User: The target is a PepSY domain-containing protein from Pseudomonadota, possibly just one domain of it, and the binder is a nanobody.

Target sequence: MKAVLTLIALTTSLSALAAPDCTSEPKSKWMPEAKLQEKLKAEGYQIKKFKVEDSCYEIYGRDKAGKKVEIYFNPVNGDVVKSKSES

Starting nanobody: EVQLVESGGGLVKPGGSLRLSCAASGFTFSKSWMAWFRQAPGKEREFVSAIDADGKTNYVDSVKGRFTISRDNAKNSLYLQMNSLRAEDTAVYYCAADPDETTDIDVDDYWGQGTLVTVSS

Here is the predicted structure of the unmutated complex.
Amino acid sequence: MKAVLTLIALTTSLSALAAPDCTSEPKSKWMPEAKLQEKLKAEGYQIKKFKVEDSCYEIYGRDKAGKKVEIYFNPVNGDVVKSKSES
Amino acid sequence: EVQLVESGGGLVKPGGSLRLSCAASGFTFSKSWMAWFRQAPGKEREFVSAIDADGKTNYVDSVKGRFTISRDNAKNSLYLQMNSLRAEDTAVYYCAADPDETTDIDVDDYWGQGTLVTVSS
Repeated sequence: MKAVLTLIALTTSLSALAAPDCTSEPKSKWMPEAKLQEKLKAEGYQIKKFKVEDSCYEIYGRDKAGKKVEIYFNPVNGDVVKSKSES
Repeated sequence: EVQLVESGGGLVKPGGSLRLSCAASGFTFSKSWMAWFRQAPGKEREFVSAIDADGKTNYVDSVKGRFTISRDNAKNSLYLQMNSLRAEDTAVYYCAADPDETTDIDVDDYWGQGTLVTVSS
């Protein structure tokens, strides 16, 4: 066993993306969360978790192909800023 | 151990119906994300439909209005009602599970062995 190999297991638990800078605009300029969620549902996303992270809207869920995704969005215009998907 | 066993496949004429079942064991079914995928000969496996623990459903566009996914948490069973079947629906259909609906993209889904659906005149 294993030595500090638990450290390797801990690093896999940190596979989530670091939050980028999504916008410099104040929250008064951000679109409502529901608007982005409706857009994503219409595009076939399955949203498991939706949250505000720093200057971003962030989702965890699945894309329309059923693949797990973590995506950061610009909350002003809804553009993808950073994403990770299962391969 | 996790087990997923599909059944209900068979030969059916275009326009016909089939109901697929997936019996699940080895995990808390009511907390799971469950899905159907299919693979036609010579093609990559493709998403068909999913249902999460809250009962929210998703479908690939080509099956919307024809296929209905459902779950029975008391029977640990997932279903796919397939109506208005077309030749292009011919495939092996697979049940898939994410037992805890994890957001960790490094955790793989579980898969059944598949059940063959053939739509032919």

Where is the site?

Reply: It lies mainly on the target's strands and adjoining loops, including Q46, K48, Y60, R62, K68, V69 and K84. Numbering runs sequentially along each chain, with no antibody scheme. Every structure and shift in binding here is a prediction, not a measurement.

User: What does D to E at position 98, in the binder's CDR3, do?

Reply: D98 forms salt bridges with target R62 and K68. The variant scores above the start and becomes the parent sequence, the base for further changes. E98 bridges to target K48 and R62, rests against R62 and hydrogen-bonds to Y60. Binder D52 and K56 gain contact with target Q46, while binder E101 loses its bridge to K48. The extra methylene probably lets the same charge reach better-placed partners.

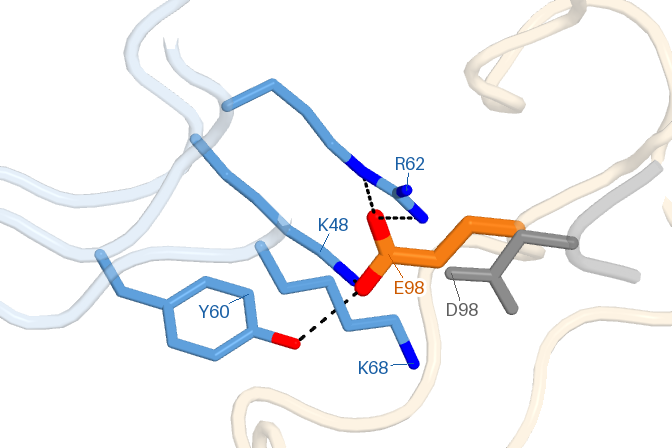
D to E at position 98, with the old side chain gray, the new one orange and target K48, Y60, R62 and K68 blue. The close-ups each come from a single predicted structure, whose polar contacts are dashed; the discussion ignores those that don't recur across predictions.

User: What about T to S at position 57 with D to L at position 108?

Reply: T57 in CDR2 grazes target Q46, and D108 in CDR3 grazes target K68. The pair scores below the parent sequence. Neither replacement holds a steady contact, and binder D52 and K56 lose their links to Q46. These peripheral residues may help position their neighbours.

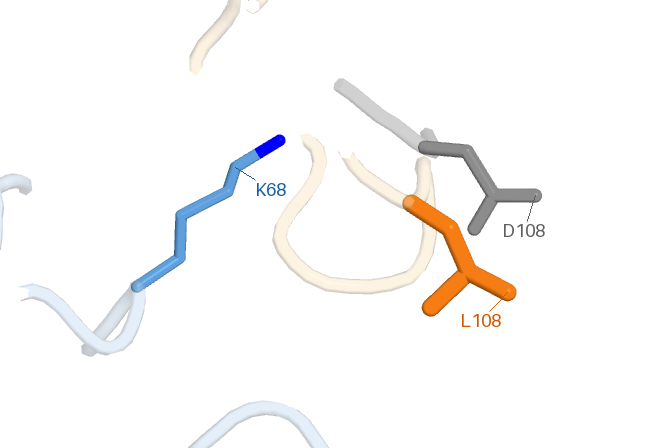
D to L at position 108, beside target K68.

User: And D to L at position 104 with I to E at position 105?

Reply: In CDR3, D104 lightly touches target Y60 and K68, while I105 nestles against Y60, K68, V69, K84 and S85. The predicted effect is strongly negative, and no reliable binding arrangement emerges. Despite the nearby lysines, a carboxylate may be ill suited to lying against their hydrocarbon stems, though either change could be responsible.

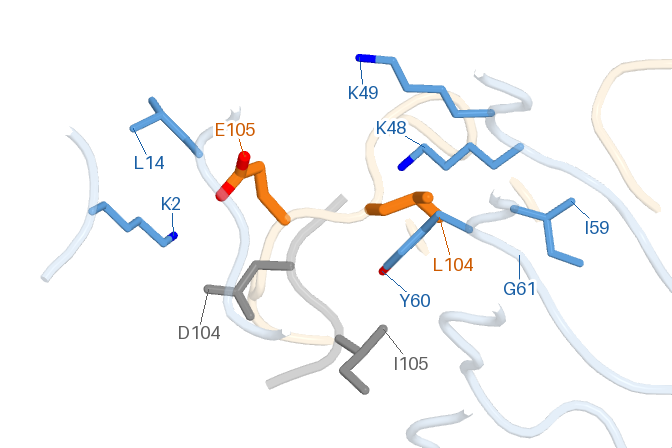
D to L at position 104 and I to E at position 105, overlaid on the earlier pose near target K48, K49 and Y60.

User: How does N to D at position 58 fare with I to L at position 105?

Reply: N58 in CDR2 hydrogen-bonds to target Q46 and the G44 backbone, and I105 sits in the target patch around Y60 and V69. This variant is predicted to bind more weakly. The binder shifts, D58 has no lasting contact, and L105 keeps K68, V69 and K84 but loses Y60 and S85. Aspartate's lack of a side-chain hydrogen-bond donor or leucine's different branching could account for it.

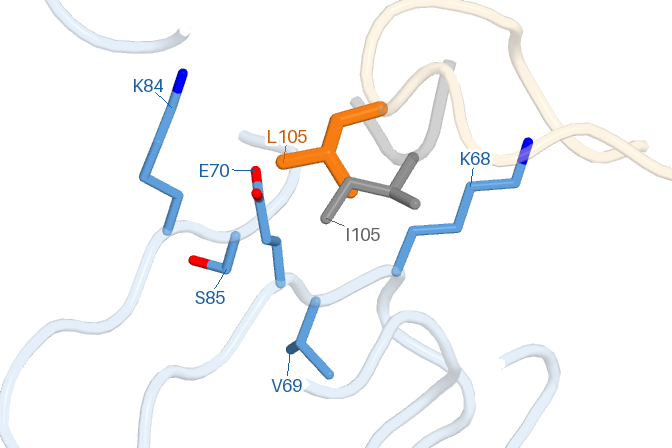
I to L at position 105 near target K68, V69 and K84, with the old binder overlaid on the new pose.

User: Suppose the trial is D to Q at position 104 and D to S at position 106?

Reply: These CDR3 aspartates only brush the target, D104 at Y60 and K68, and D106 at K84. The variant scores far below the parent sequence and cannot be placed with confidence. Such faint contacts do not explain that, although losing negative charge or altering the loop's shape might.

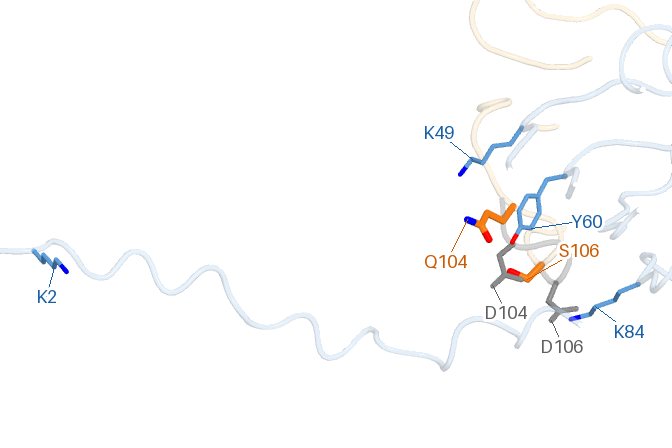
D to Q at position 104 and D to S at position 106, with target K49, Y60 and K84.

User: What about T to D at both positions 102 and 103?

Reply: In CDR3, T102 makes a backbone hydrogen bond with target K48, and T103 leans on target K49 and Y60. By the model, the variant is much less likely to bind, and its placement is uncertain. Adding acids to an already acidic loop may distort it through repulsion, even opposite a basic surface.

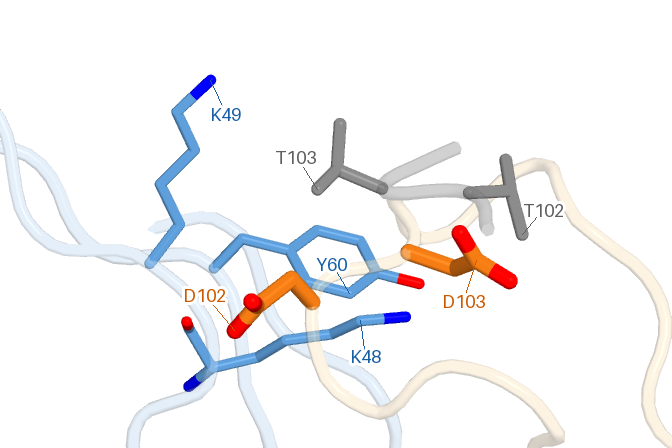
T to D at positions 102 and 103, overlaid on the earlier pose beside target K48, K49 and Y60.

User: And D to S at position 52 alone?

Reply: D52 in CDR2 rests against target Q46. The predicted effect is negative. S52 makes no stable contact, binder K56 loses its backbone bond to Q46, and binder W33 leaves target G66. Aspartate seems to help seat this part of the nanobody.

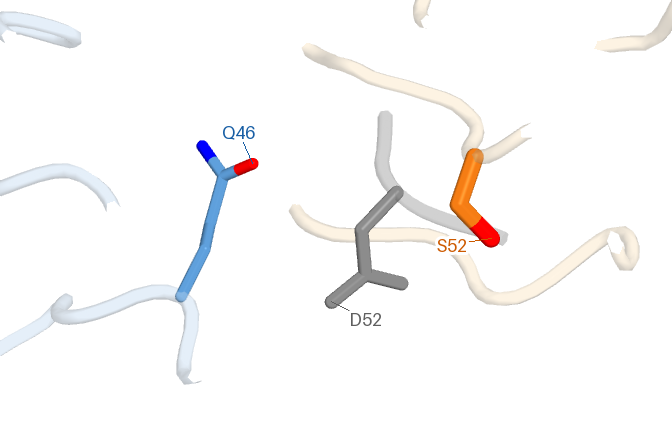
D to S at position 52, beside target Q46.

User: What follows from D to N at position 106 with V to A at position 107?

Reply: D106 skims target K84, and V107 forms a backbone hydrogen bond with target K68. The pair is predicted to bind more tightly, and both changes enter the parent sequence. A107 keeps the bond, while N106 has no steady partner. Binder K56 settles against target G44 and Q46, and binder D109 is no longer close to the similarly charged target E86. Reduced repulsion or bulk may help, but neither change is tested alone.

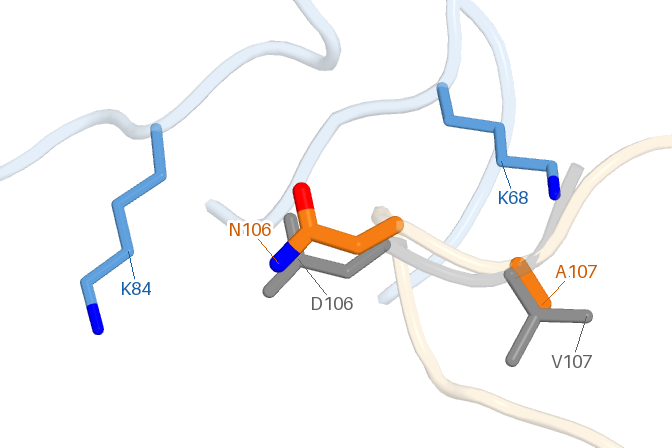
D to N at position 106 and V to A at position 107, with target K68 and K84.

User: How about K to D at position 31 with A to G at position 107?

Reply: K31 in CDR1 has no regular target contact, and A107 holds the backbone bond to target K68. The variant is predicted to bind far more weakly, with no dependable pose. Glycine could loosen the backbone that makes this bond, though the charge reversal may also matter.

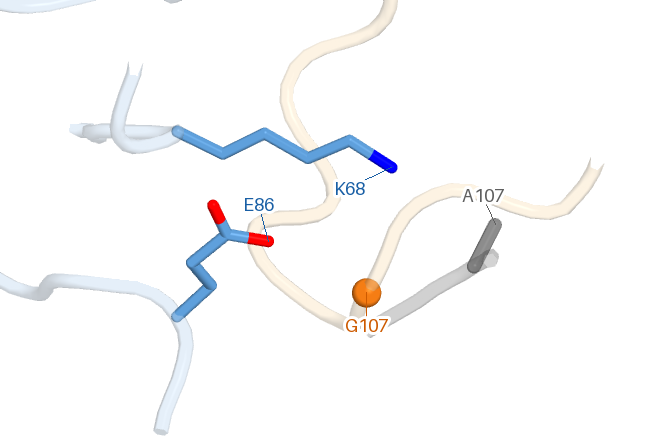
A to G at position 107, overlaid on the earlier pose with target K68 and E86.

User: What does T to Y at position 57 do?

Reply: T57 just reaches target Q46. The change scores below the parent sequence. Tyrosine also only grazes Q46, while binder D52 loses its contact there and binder K56 leaves target G44 and lies near the positive K41. The large ring probably unsettles CDR2.

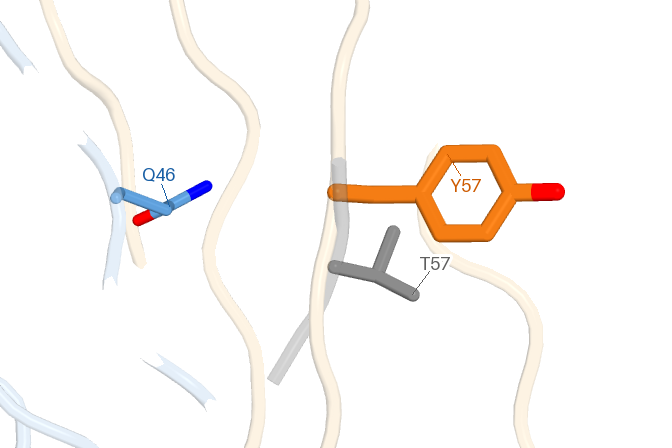
T to Y at position 57, beside target Q46.

User: And I to L at position 51 with I to N at position 105?

Reply: I51 in CDR2 has a marginal contact with target Q46, and I105 lies against target Y60, K68, K84 and S85. The predicted effect is large and negative, and no convincing complex forms. A polar amide is probably a poor substitute for isoleucine's hydrocarbon, though position 51 may contribute.

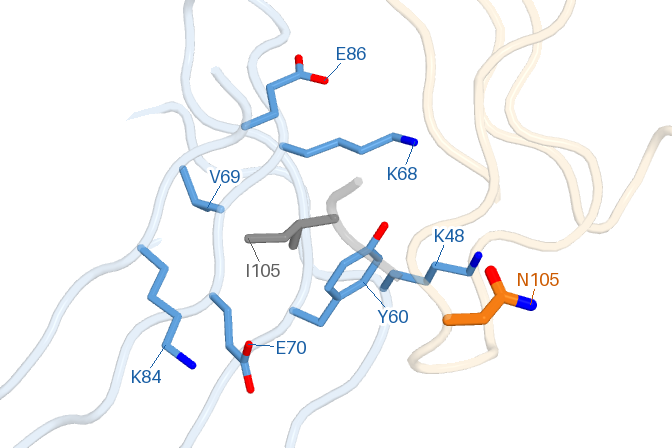
I to N at position 105, overlaid on the earlier pose near target Y60, K68, V69 and K84.

User: What about T to I at position 57 with E to G at position 101?

Reply: T57 grazes target Q46, and E101 in CDR3 now only brushes target K48. By the model, this variant is more likely to bind, so it becomes the parent sequence. Both new residues keep those faint contacts. Binder I105 gains target V69, while binder N58 loses its hydrogen bond to Q46. The contacts offer no clear explanation, but isoleucine shares threonine's beta branching, which serine and tyrosine lack and which may suit the local backbone.

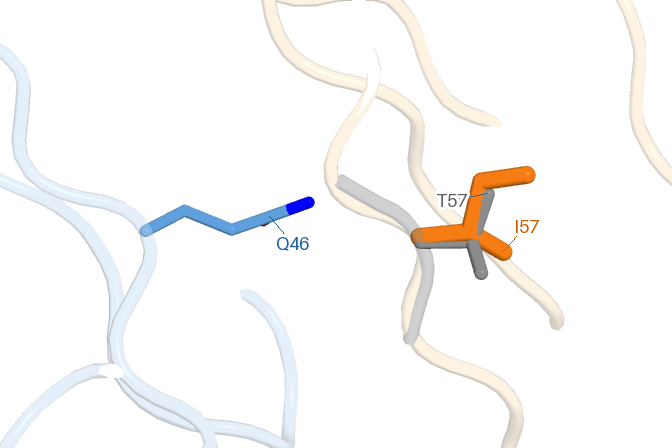
T to I at position 57, beside target Q46.

User: How does K to N at position 56 fare with T to D at position 103?

Reply: K56 in CDR2 lies along target K41, G44, Y45 and Q46, with a backbone bond to Q46. T103 rests on target K49 and Y60. The pair is predicted to bind more weakly. N56 retains only the backbone bond, whereas D103 keeps its contacts and adds a salt bridge to K49. Lost lysine packing may outweigh that bridge, although D103 appears in an earlier unfavorable pair and could carry its own cost.

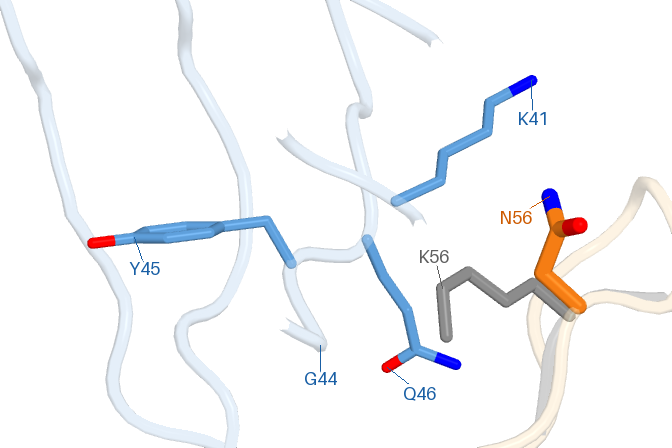
K to N at position 56, with target K41, G44, Y45 and Q46.

User: And I to S at position 51 with I to F at position 105?

Reply: I51 skims target Q46, and I105 fits against target Y60, K68, V69, K84 and S85. The variant scores far below the parent sequence. S51 still skims Q46, F105 keeps those partners and adds E86, and binder K56 loses target Y45. That hardly explains so large a drop. The ring might fit awkwardly, or serine might weaken support beneath CDR2.

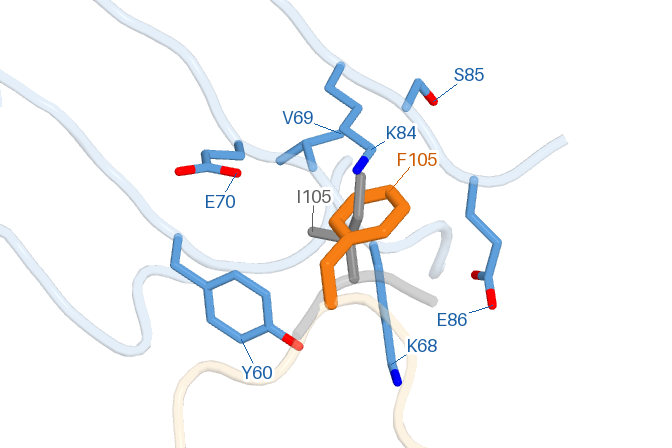
I to F at position 105, among target Y60, K68, V69, K84, S85 and E86.

User: What about K to W at position 56 with N to Y at position 58?

Reply: K56 spans target K41 and G44 to Q46, while N58 hydrogen-bonds to the target G44 backbone and touches K64. The predicted effect is strongly negative. W56 contacts only K41, Y58 moves onto Q46, and binder A50 and D52 lose their links to Q46. The bulky rings probably disrupt the close fit of CDR2.

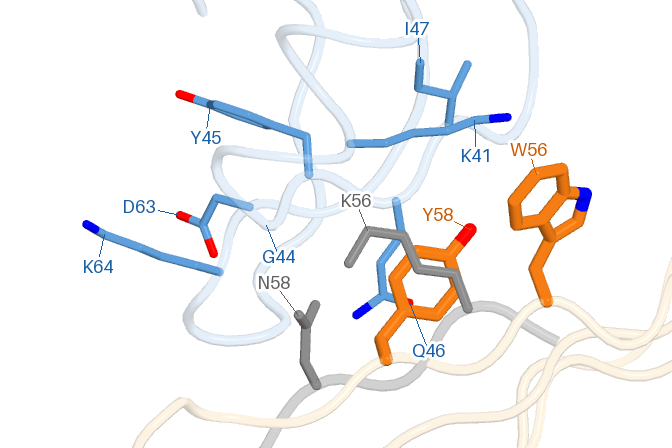
K to W at position 56 and N to Y at position 58, near target K41, G44, Q46 and K64.

User: What happens with D to L at position 52 and D to Y at position 109?

Reply: D52 sits against target Q46, and D109 in CDR3 forms salt bridges with target R62 and K68. By the model, the variant is far less likely to bind, and it finds no trustworthy pose. Tyrosine cannot make those bridges, which plausibly compounds the cost of replacing D52.

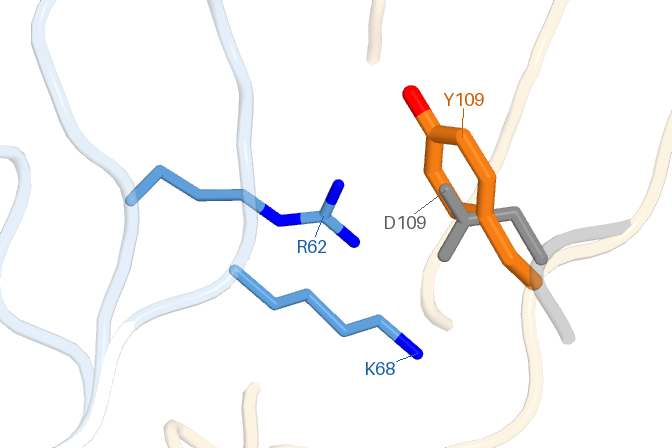
D to Y at position 109, overlaid on the earlier pose beside target R62 and K68.

User: Which design ranks highest overall?

Reply: It carries T to I at position 57, D to E at position 98, E to G at position 101, D to N at position 106 and V to A at position 107. It scores far above the start, with a confidently predicted interface.

Its sequence: EVQLVESGGGLVKPGGSLRLSCAASGFTFSKSWMAWFRQAPGKEREFVSAIDADGKINYVDSVKGRFTISRDNAKNSLYLQMNSLRAEDTAVYYCAAEPDGTTDINADDYWGQGTLVTVSS

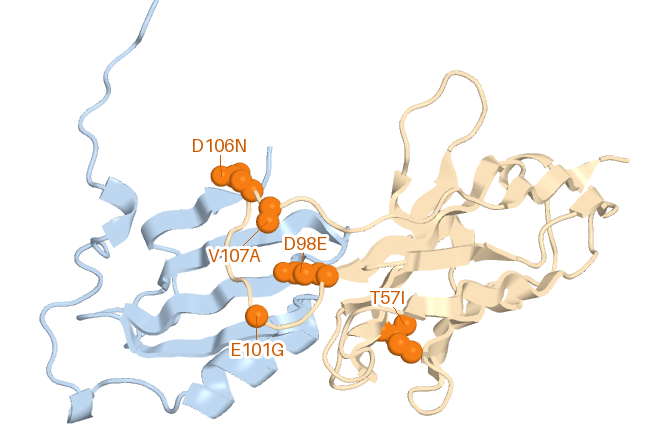
The whole final complex, with the target pale blue, the binder pale orange and side chains that differ from the start as orange spheres.

User: What does this target want from a binder?

Reply: The predictions favor well-placed acids in CDR3: E98 facing target K48, Y60 and R62, and D109 facing R62 and K68. They also favor isoleucine at binder position 105, against the target patch around Y60 and V69. Every replacement there scores lower, though always alongside another change. Binder T102 and A107 supply backbone bonds, and T103 rests on target K49 and Y60.

Around target G44 to Q46, the favored binder has a short acid at 52, a long, flexible lysine at 56, a beta-branched residue at 57 and an amide at 58. Its aromatic W33 and F47, never varied, cover target R62, A65 and G66.

The predictions disfavor bulky aromatics at binder positions 56 to 58, acids at both 102 and 103, and the variants that replace D104 or put glycine at 107. Most of that evidence comes from paired changes, but it suggests that where a charge sits matters more than how acidic the binder is.